User: The target is a DNA primase/nucleoside triphosphatase C-terminal domain-containing protein from Lactobacillaceae: MGWYKGRYVMNHRTLSQWFDASRHKKDNYFRIRNRDQADKNVVKFVYSPNVVKNRRLYAPCATVYKYYLEYCDQQGITPLGNRQFKKNMQLLGFVYQKHHRFYAGYYQNKVTTAYKNIGIRSQTKNK

The starting minibinder is: MSKRRIRRRKRRAERIADIQDPLFDILATAISIIRHLRENGDHREARRLKRIADRLTMIANDLFVIESDLEDAEDYLQ

Here is the predicted structure of the unmutated complex.
């Protein structure tokens, strides 16, 4: 029951900030792996303000890569290609899923590729 | 599924991925242009290009789904 509700709600990318004081609690924080073996700029990206590391979240792969491209542009970094970026994300423990269904938000009722353990916060930008 | 079928489907998936690489190059360029437009005060143009970039991201996601389906179809083509 609780795992069902938590899973469903936490998979919801556009769910609010979402109730959940609990979303940011230490119990749901996702700790990356293999940091010393991964590309340093991918590591910096996953610590950037748009990225939420949380075991109950999922984000579409193309959306995650778009935010990485934006991060690299802002930082003056030449980005990795998508294939190498994906390898580094998986090395860090963001689990690639080929067929993930989103139940709310922009991709509602769409099956798409996704990374588990990550959410993307839509910063309304730089203001 | 035979080795020959598996190789053929992998090639098709690789062809889809080859479409995505140029698409992501276009997206990266659009991101840079949007930033310069904003820096120059061209906010209307920046918003218009951002909408296009968001649509390109959706297309890229749809291409990922097709690529994934090609890879997984080997599991269904007994």
């Amino acid at each position: 029951m609780g795992w069902y509700k938590g899973r469903y709600v936490m998979n919801h990318r556009t769910l609010s900030q979402w109730f959940d004081a609990s979303r940011h609690k230490k119990d749901n924080y996702f700790r990356i792996r293999n940091r010393d073996q991964a590309d340093k700029n991918v590591v910096k990206f996953v610590y950037s303000p748009n990225v939420v590391k949380n075991r109950r979240l999922y984000a579409p792969c193309a959306t995650v890569y778009k935010y990485y491209l934006e991060y690299c542009d802002q930082q003056g970094i030449t980005p990795l290609g998508n294939r190498q970026f994906k390898k580094n994300m998986q090395l860090l423990g963001f689990v690639y899923q080929k067929h993930h269904r989103f139940y709310a938000g922009y991709y509602q009722n769409k099956v798409t590729t996704a990374y588990k353990n990550i959410g993307i916060r839509s910063q309304t930008k730089n203001k | 599924m035979s080795k020959r079928r598996i190789r053929r489907r992998k090639r098709r998936a690789e062809r889809i991925a080859d479409i995505q690489d140029p698409l992501f190059d276009i997206l990266a360029t659009a991101i840079s242009i949007i930033r310069h437009l904003r820096e120059n005060g061209d906010h209307r143009e920046a918003r218009r290009l951002k909408r296009i970039a968001d649509r390109l991201t959706m297309i890229a996601n749809d291409l990922f789904v097709i690529e994934s389906d090609l890879e997984d179809a080997e599991d269904y083509l007994q």

Where do they meet?

Advisor: The binder's first helix lies against target Y65, K66, L69, E70, D73, N82 and R83. Its second runs past target C61, A62 and K66 toward K98, H99, Y106, Y107, T112 and T113. All structures and binding outcomes here are computed, not measured.

User: Binder M58, in the second helix, packs against target Y106. How does M58P compare with the starting design?

Advisor: It falls short in predicted affinity. No reliable pose emerges, probably because proline lacks the backbone NH that a helix needs.

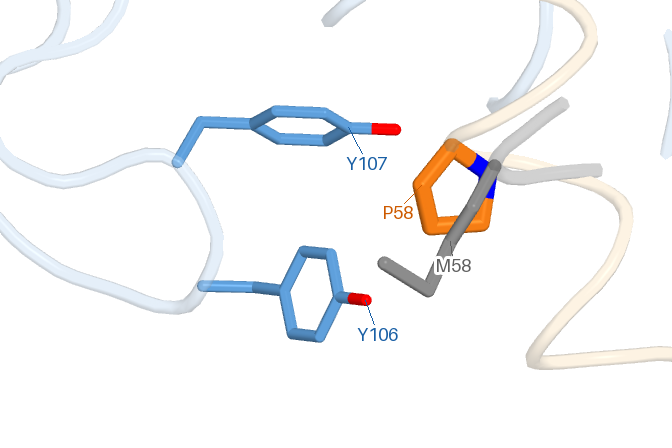
M58P near target Y106 and Y107, with the old side chain gray, the new one orange and target residues blue. Throughout, dashed lines are the polar contacts of just the one model drawn; the description keeps to bonds found in a majority of the models.

User: Binder I31, in the first helix, rests on target L69, E70 and D73. True or false: I31P would cost predicted binding.

Advisor: True, and heavily. The model cannot place this mutant confidently. Proline likely distorts the helix while removing a nonpolar contact.

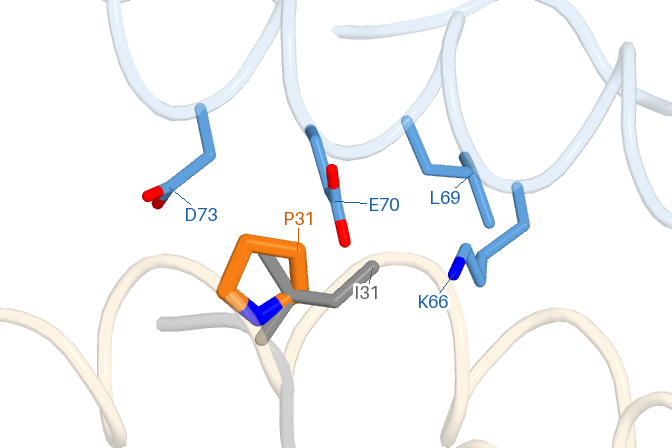
I31P overlaid on the starting pose, with target L69, E70 and D73.

User: Binder T57 touches target A62 and K66. Could T57W weaken the interaction?

Advisor: Yes, it is predicted to. The pose becomes uncertain, perhaps because tryptophan is too large for this spot against the target helix.

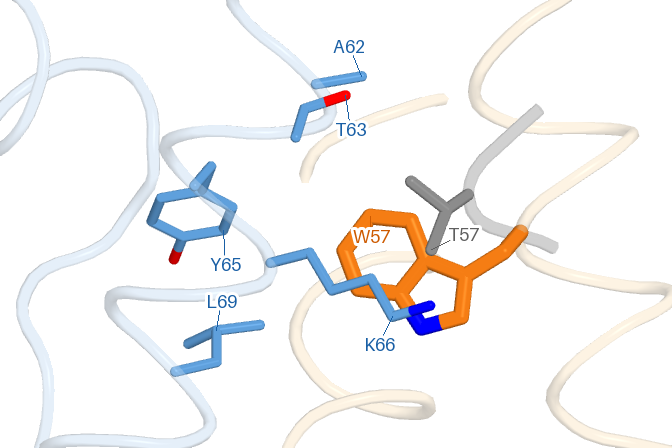
T57W beside target A62, Y65 and K66.

User: Binder R35 forms a salt bridge with target D73, and M58 meets Y106. Is binding lost with R35Q+M58I?

Advisor: Yes, predicted binding declines sharply, with no dependable pose. Glutamine gives up the charge pairing and β-branched isoleucine suits helices less well, but their effects can't be separated.

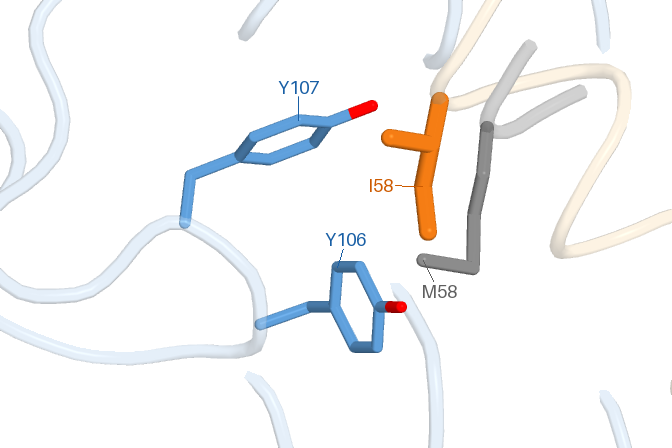
M58I beside target Y106 and Y107.

User: Binder A60 grazes target A62, while D72 pairs with K98 and hydrogen-bonds to H99. Is A60K+D72I likely to be harmful?

Advisor: Yes, the model finds it very harmful and settles on no clear pose. Isoleucine cannot make those polar contacts, and lysine may crowd the interface. Either could be responsible.

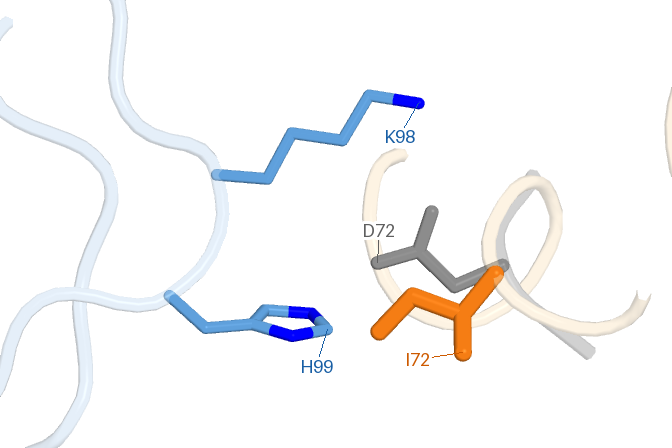
D72I superimposed on the starting pose, with target K98 and H99.

User: Binder S68 lies against target K98 and hydrogen-bonds to H99. What's the likely effect of S68A?

Advisor: A predicted gain in binding. Alanine keeps the K98 contact without the hydrogen bond, and its preference for helices may outweigh that loss. This mutant becomes the template for further substitutions.

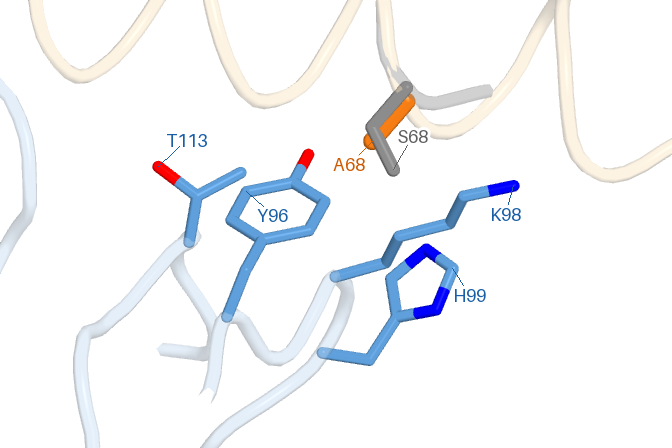
S68A near target K98 and H99.

User: Back to binder R35 and its salt bridge with target D73: how does R35E compare with the template?

Advisor: It falls far short in the prediction and has no trustworthy pose. Glutamate presumably turns attraction to D73 into repulsion.

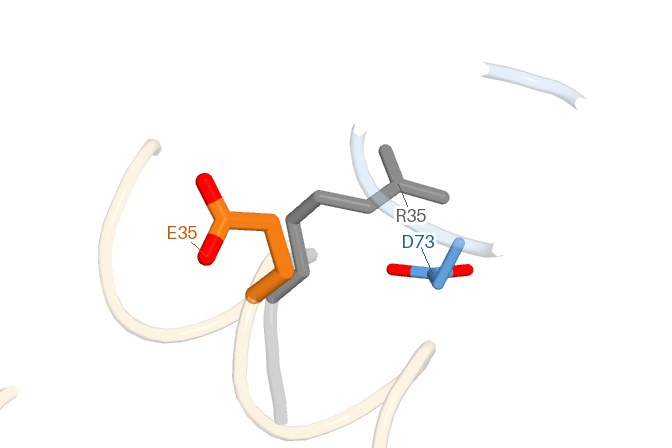
R35E with target D73.

User: Binder D21 pairs with target R83. N61 packs against target A62 and Y107, hydrogen-bonding to T63, Y107 and the A62 backbone. True or false: D21W+N61H would cost binding.

Advisor: True, the predicted loss is large. W21 makes no lasting contact. H61 adds packing against P60 and T63 but loses the backbone hydrogen bond, and binder F24 leaves target A62. Either missing polar contact could matter.

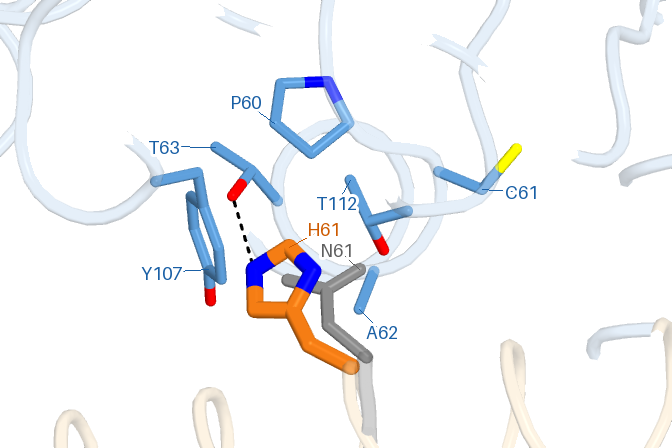
N61H among target P60, A62, T63 and Y107.

User: Binder A28 and I31 both touch target L69, and I31 also reaches E70 and D73. Could A28V+I31Y weaken the interaction?

Advisor: Yes, it is expected to weaken greatly, and the pose is unresolved. Enlarging both residues may overfill the space between the helices, though neither is tested alone.

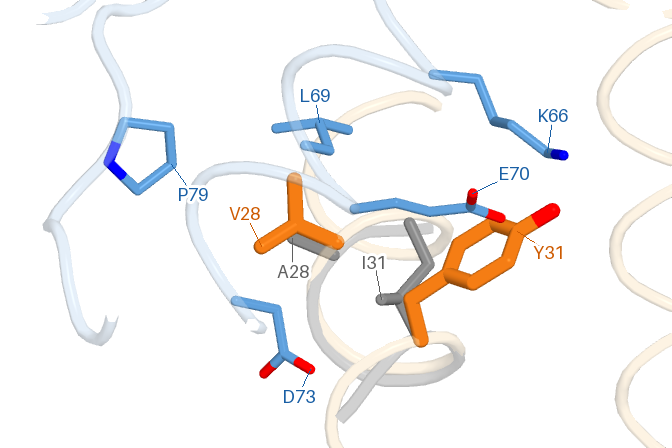
A28V+I31Y overlaid on the template's pose, with target L69, E70 and D73.

User: Binder V65 sits against target T112. Is binding lost with V65A?

Advisor: No, the prediction shows a gain. Alanine still touches T112, and binder N61 picks up a backbone hydrogen bond with that residue, although T57 leaves target A62. A smaller side chain may let the helix settle closer to the target strand. V65A joins the template.

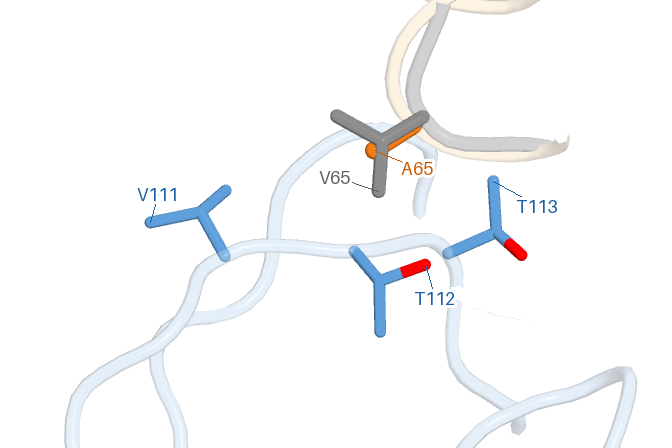
V65A beside target T112 and T113.

User: Binder I34 has no steady target contact. N61 now touches target A62 and Y107, with hydrogen bonds to A62, T63 and T112. Is I34T+N61Q likely to be harmful?

Advisor: No, it is predicted to be beneficial, and both substitutions are kept. T34 stays off the interface. Q61 packs against P60, A62, Y107 and T112, and hydrogen-bonds to T112, T113 and the backbone of C61, A62 and T113. Elsewhere, binder D18 pairs with target R83, T57 shifts from T63 to A62, and F24 loses A62. Glutamine's longer reach is a plausible cause, but I34T may contribute.

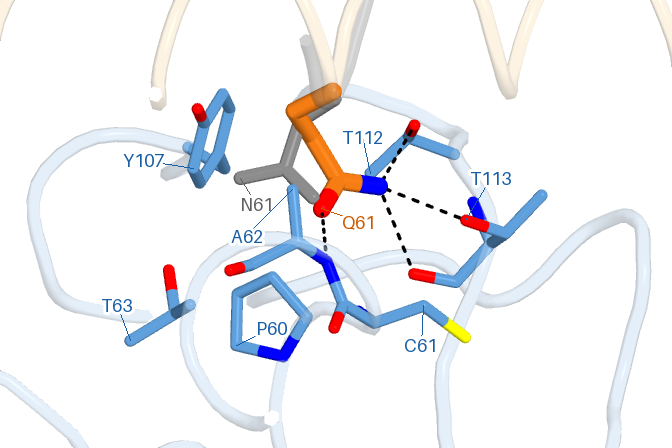
N61Q among target C61, A62, Y107, T112 and T113.

User: Binder D18 has that salt bridge with target R83. What's the likely effect of D18N?

Advisor: No real change in predicted binding, so the template stays. Asparagine hydrogen-bonds to R83, which may be enough with binder D21 nearby. Binder K50 also comes close to the like-charged target K66.

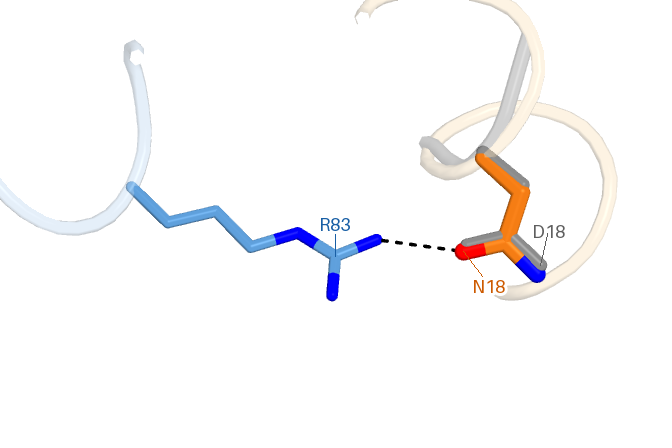
D18N with target R83.

User: Binder A68 touches target K98. How does A68L compare with the template?

Advisor: Its predicted affinity is much lower. Leucine reaches H99 as well as K98, but the D18 bridge to target R83 and the F64 contact with target T113 disappear. The extra bulk probably shifts the whole binder.

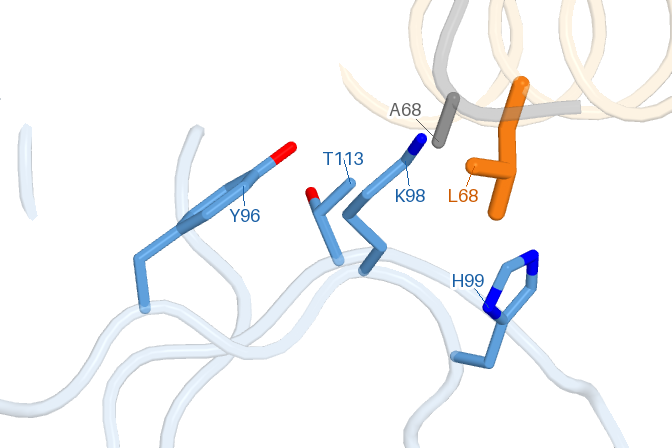
A68L near target K98, H99 and T113.

User: Neither H36 nor E67 of the binder steadily touches the target. True or false: H36L+E67Q would cost binding.

Advisor: False, predicted binding is retained at about the same level. The new residues also stay clear of the target, which may explain it. The template is unchanged.

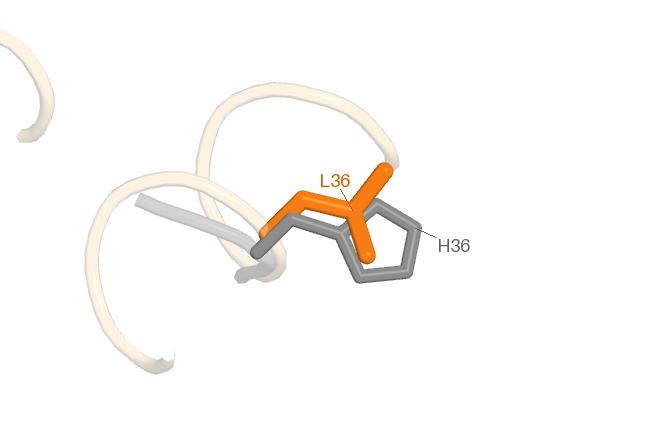
H36L, with no target residue close enough to draw.

User: Binder M58 meets target Y106, and F64 packs against C61, A62, N82 and T113. Could M58A+F64L weaken the interaction?

Advisor: Unlikely; it is expected to stay similar, and the pair is not adopted. A58 still touches Y106, L64 keeps only C61 and A62, and binder K50 nears target K66. Both positions may tolerate smaller residues, or opposing effects may cancel.

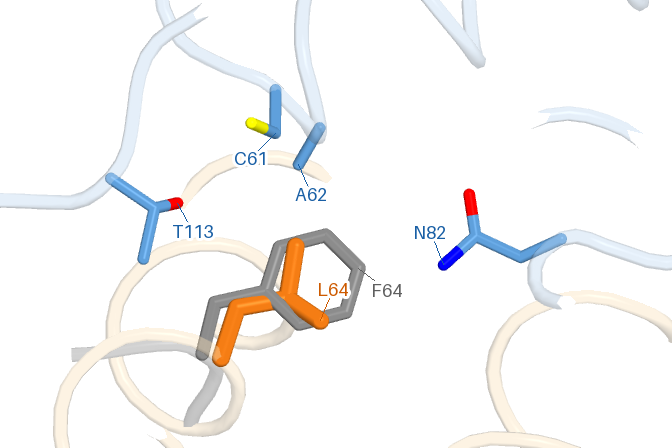
F64L with target C61, A62, N82 and T113.

User: Binder K10 makes no steady target contact, while M58 rests on Y106. Is binding lost with K10L+M58A?

Advisor: No, modelled binding improves, and both substitutions are carried forward. L10 stays away from the target and A58 keeps Y106. Binder D72 gains packing against target H99, while K50 again approaches K66. These contacts don't clearly explain the gain, and neither substitution can take sole credit.

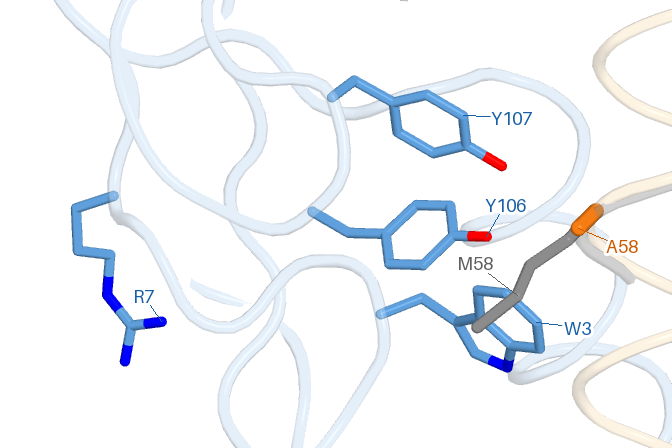
M58A near target Y106 and Y107.

User: Which design comes out best?

Advisor: The one carrying K10L+I34T+M58A+N61Q+V65A+S68A: MSKRRIRRRLRRAERIADIQDPLFDILATAISITRHLRENGDHREARRLKRIADRLTAIAQDLFAIEADLEDAEDYLQ

It is predicted to bind far better than the starting design, with a confidently modelled interface.

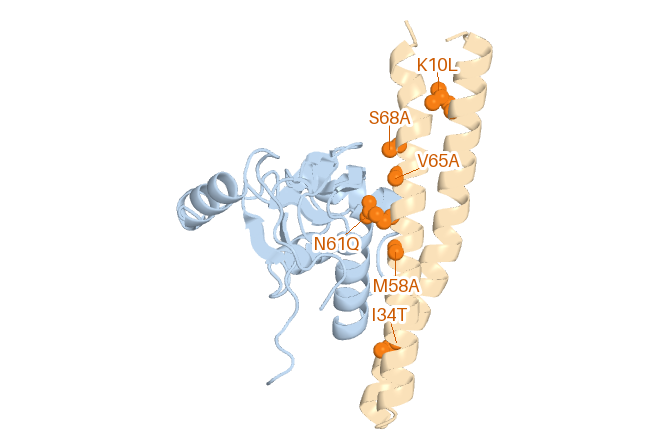
The final complex, with the target pale blue, the binder pale orange and the substituted side chains as orange spheres.

User: What does this target want from a binder?

Advisor: The predictions favor a nonpolar face, binder F24, L27, A28 and I31, against the target helix around Y65 and L69. Complementary charges surround it: binder R35 opposite target D73, D54 opposite K66, D72 opposite K98, and D18 and D21 opposite R83, though asparagine serves at 18. Several of these roles rest on modelled contacts alone.

Along the second helix, they favor glutamine at 61 to hydrogen-bond with the target backbone and threonines, a nonpolar residue at 64, and alanine at 65 and 68, with alanine also fitting at 58.

They disfavor proline in either helix, a negative charge at 35, and bulk at 57 or 68. With less certainty, since these changes come in pairs, they also argue against enlarging 28 and 31 or replacing the acids at 21 and 72 with nonpolar residues.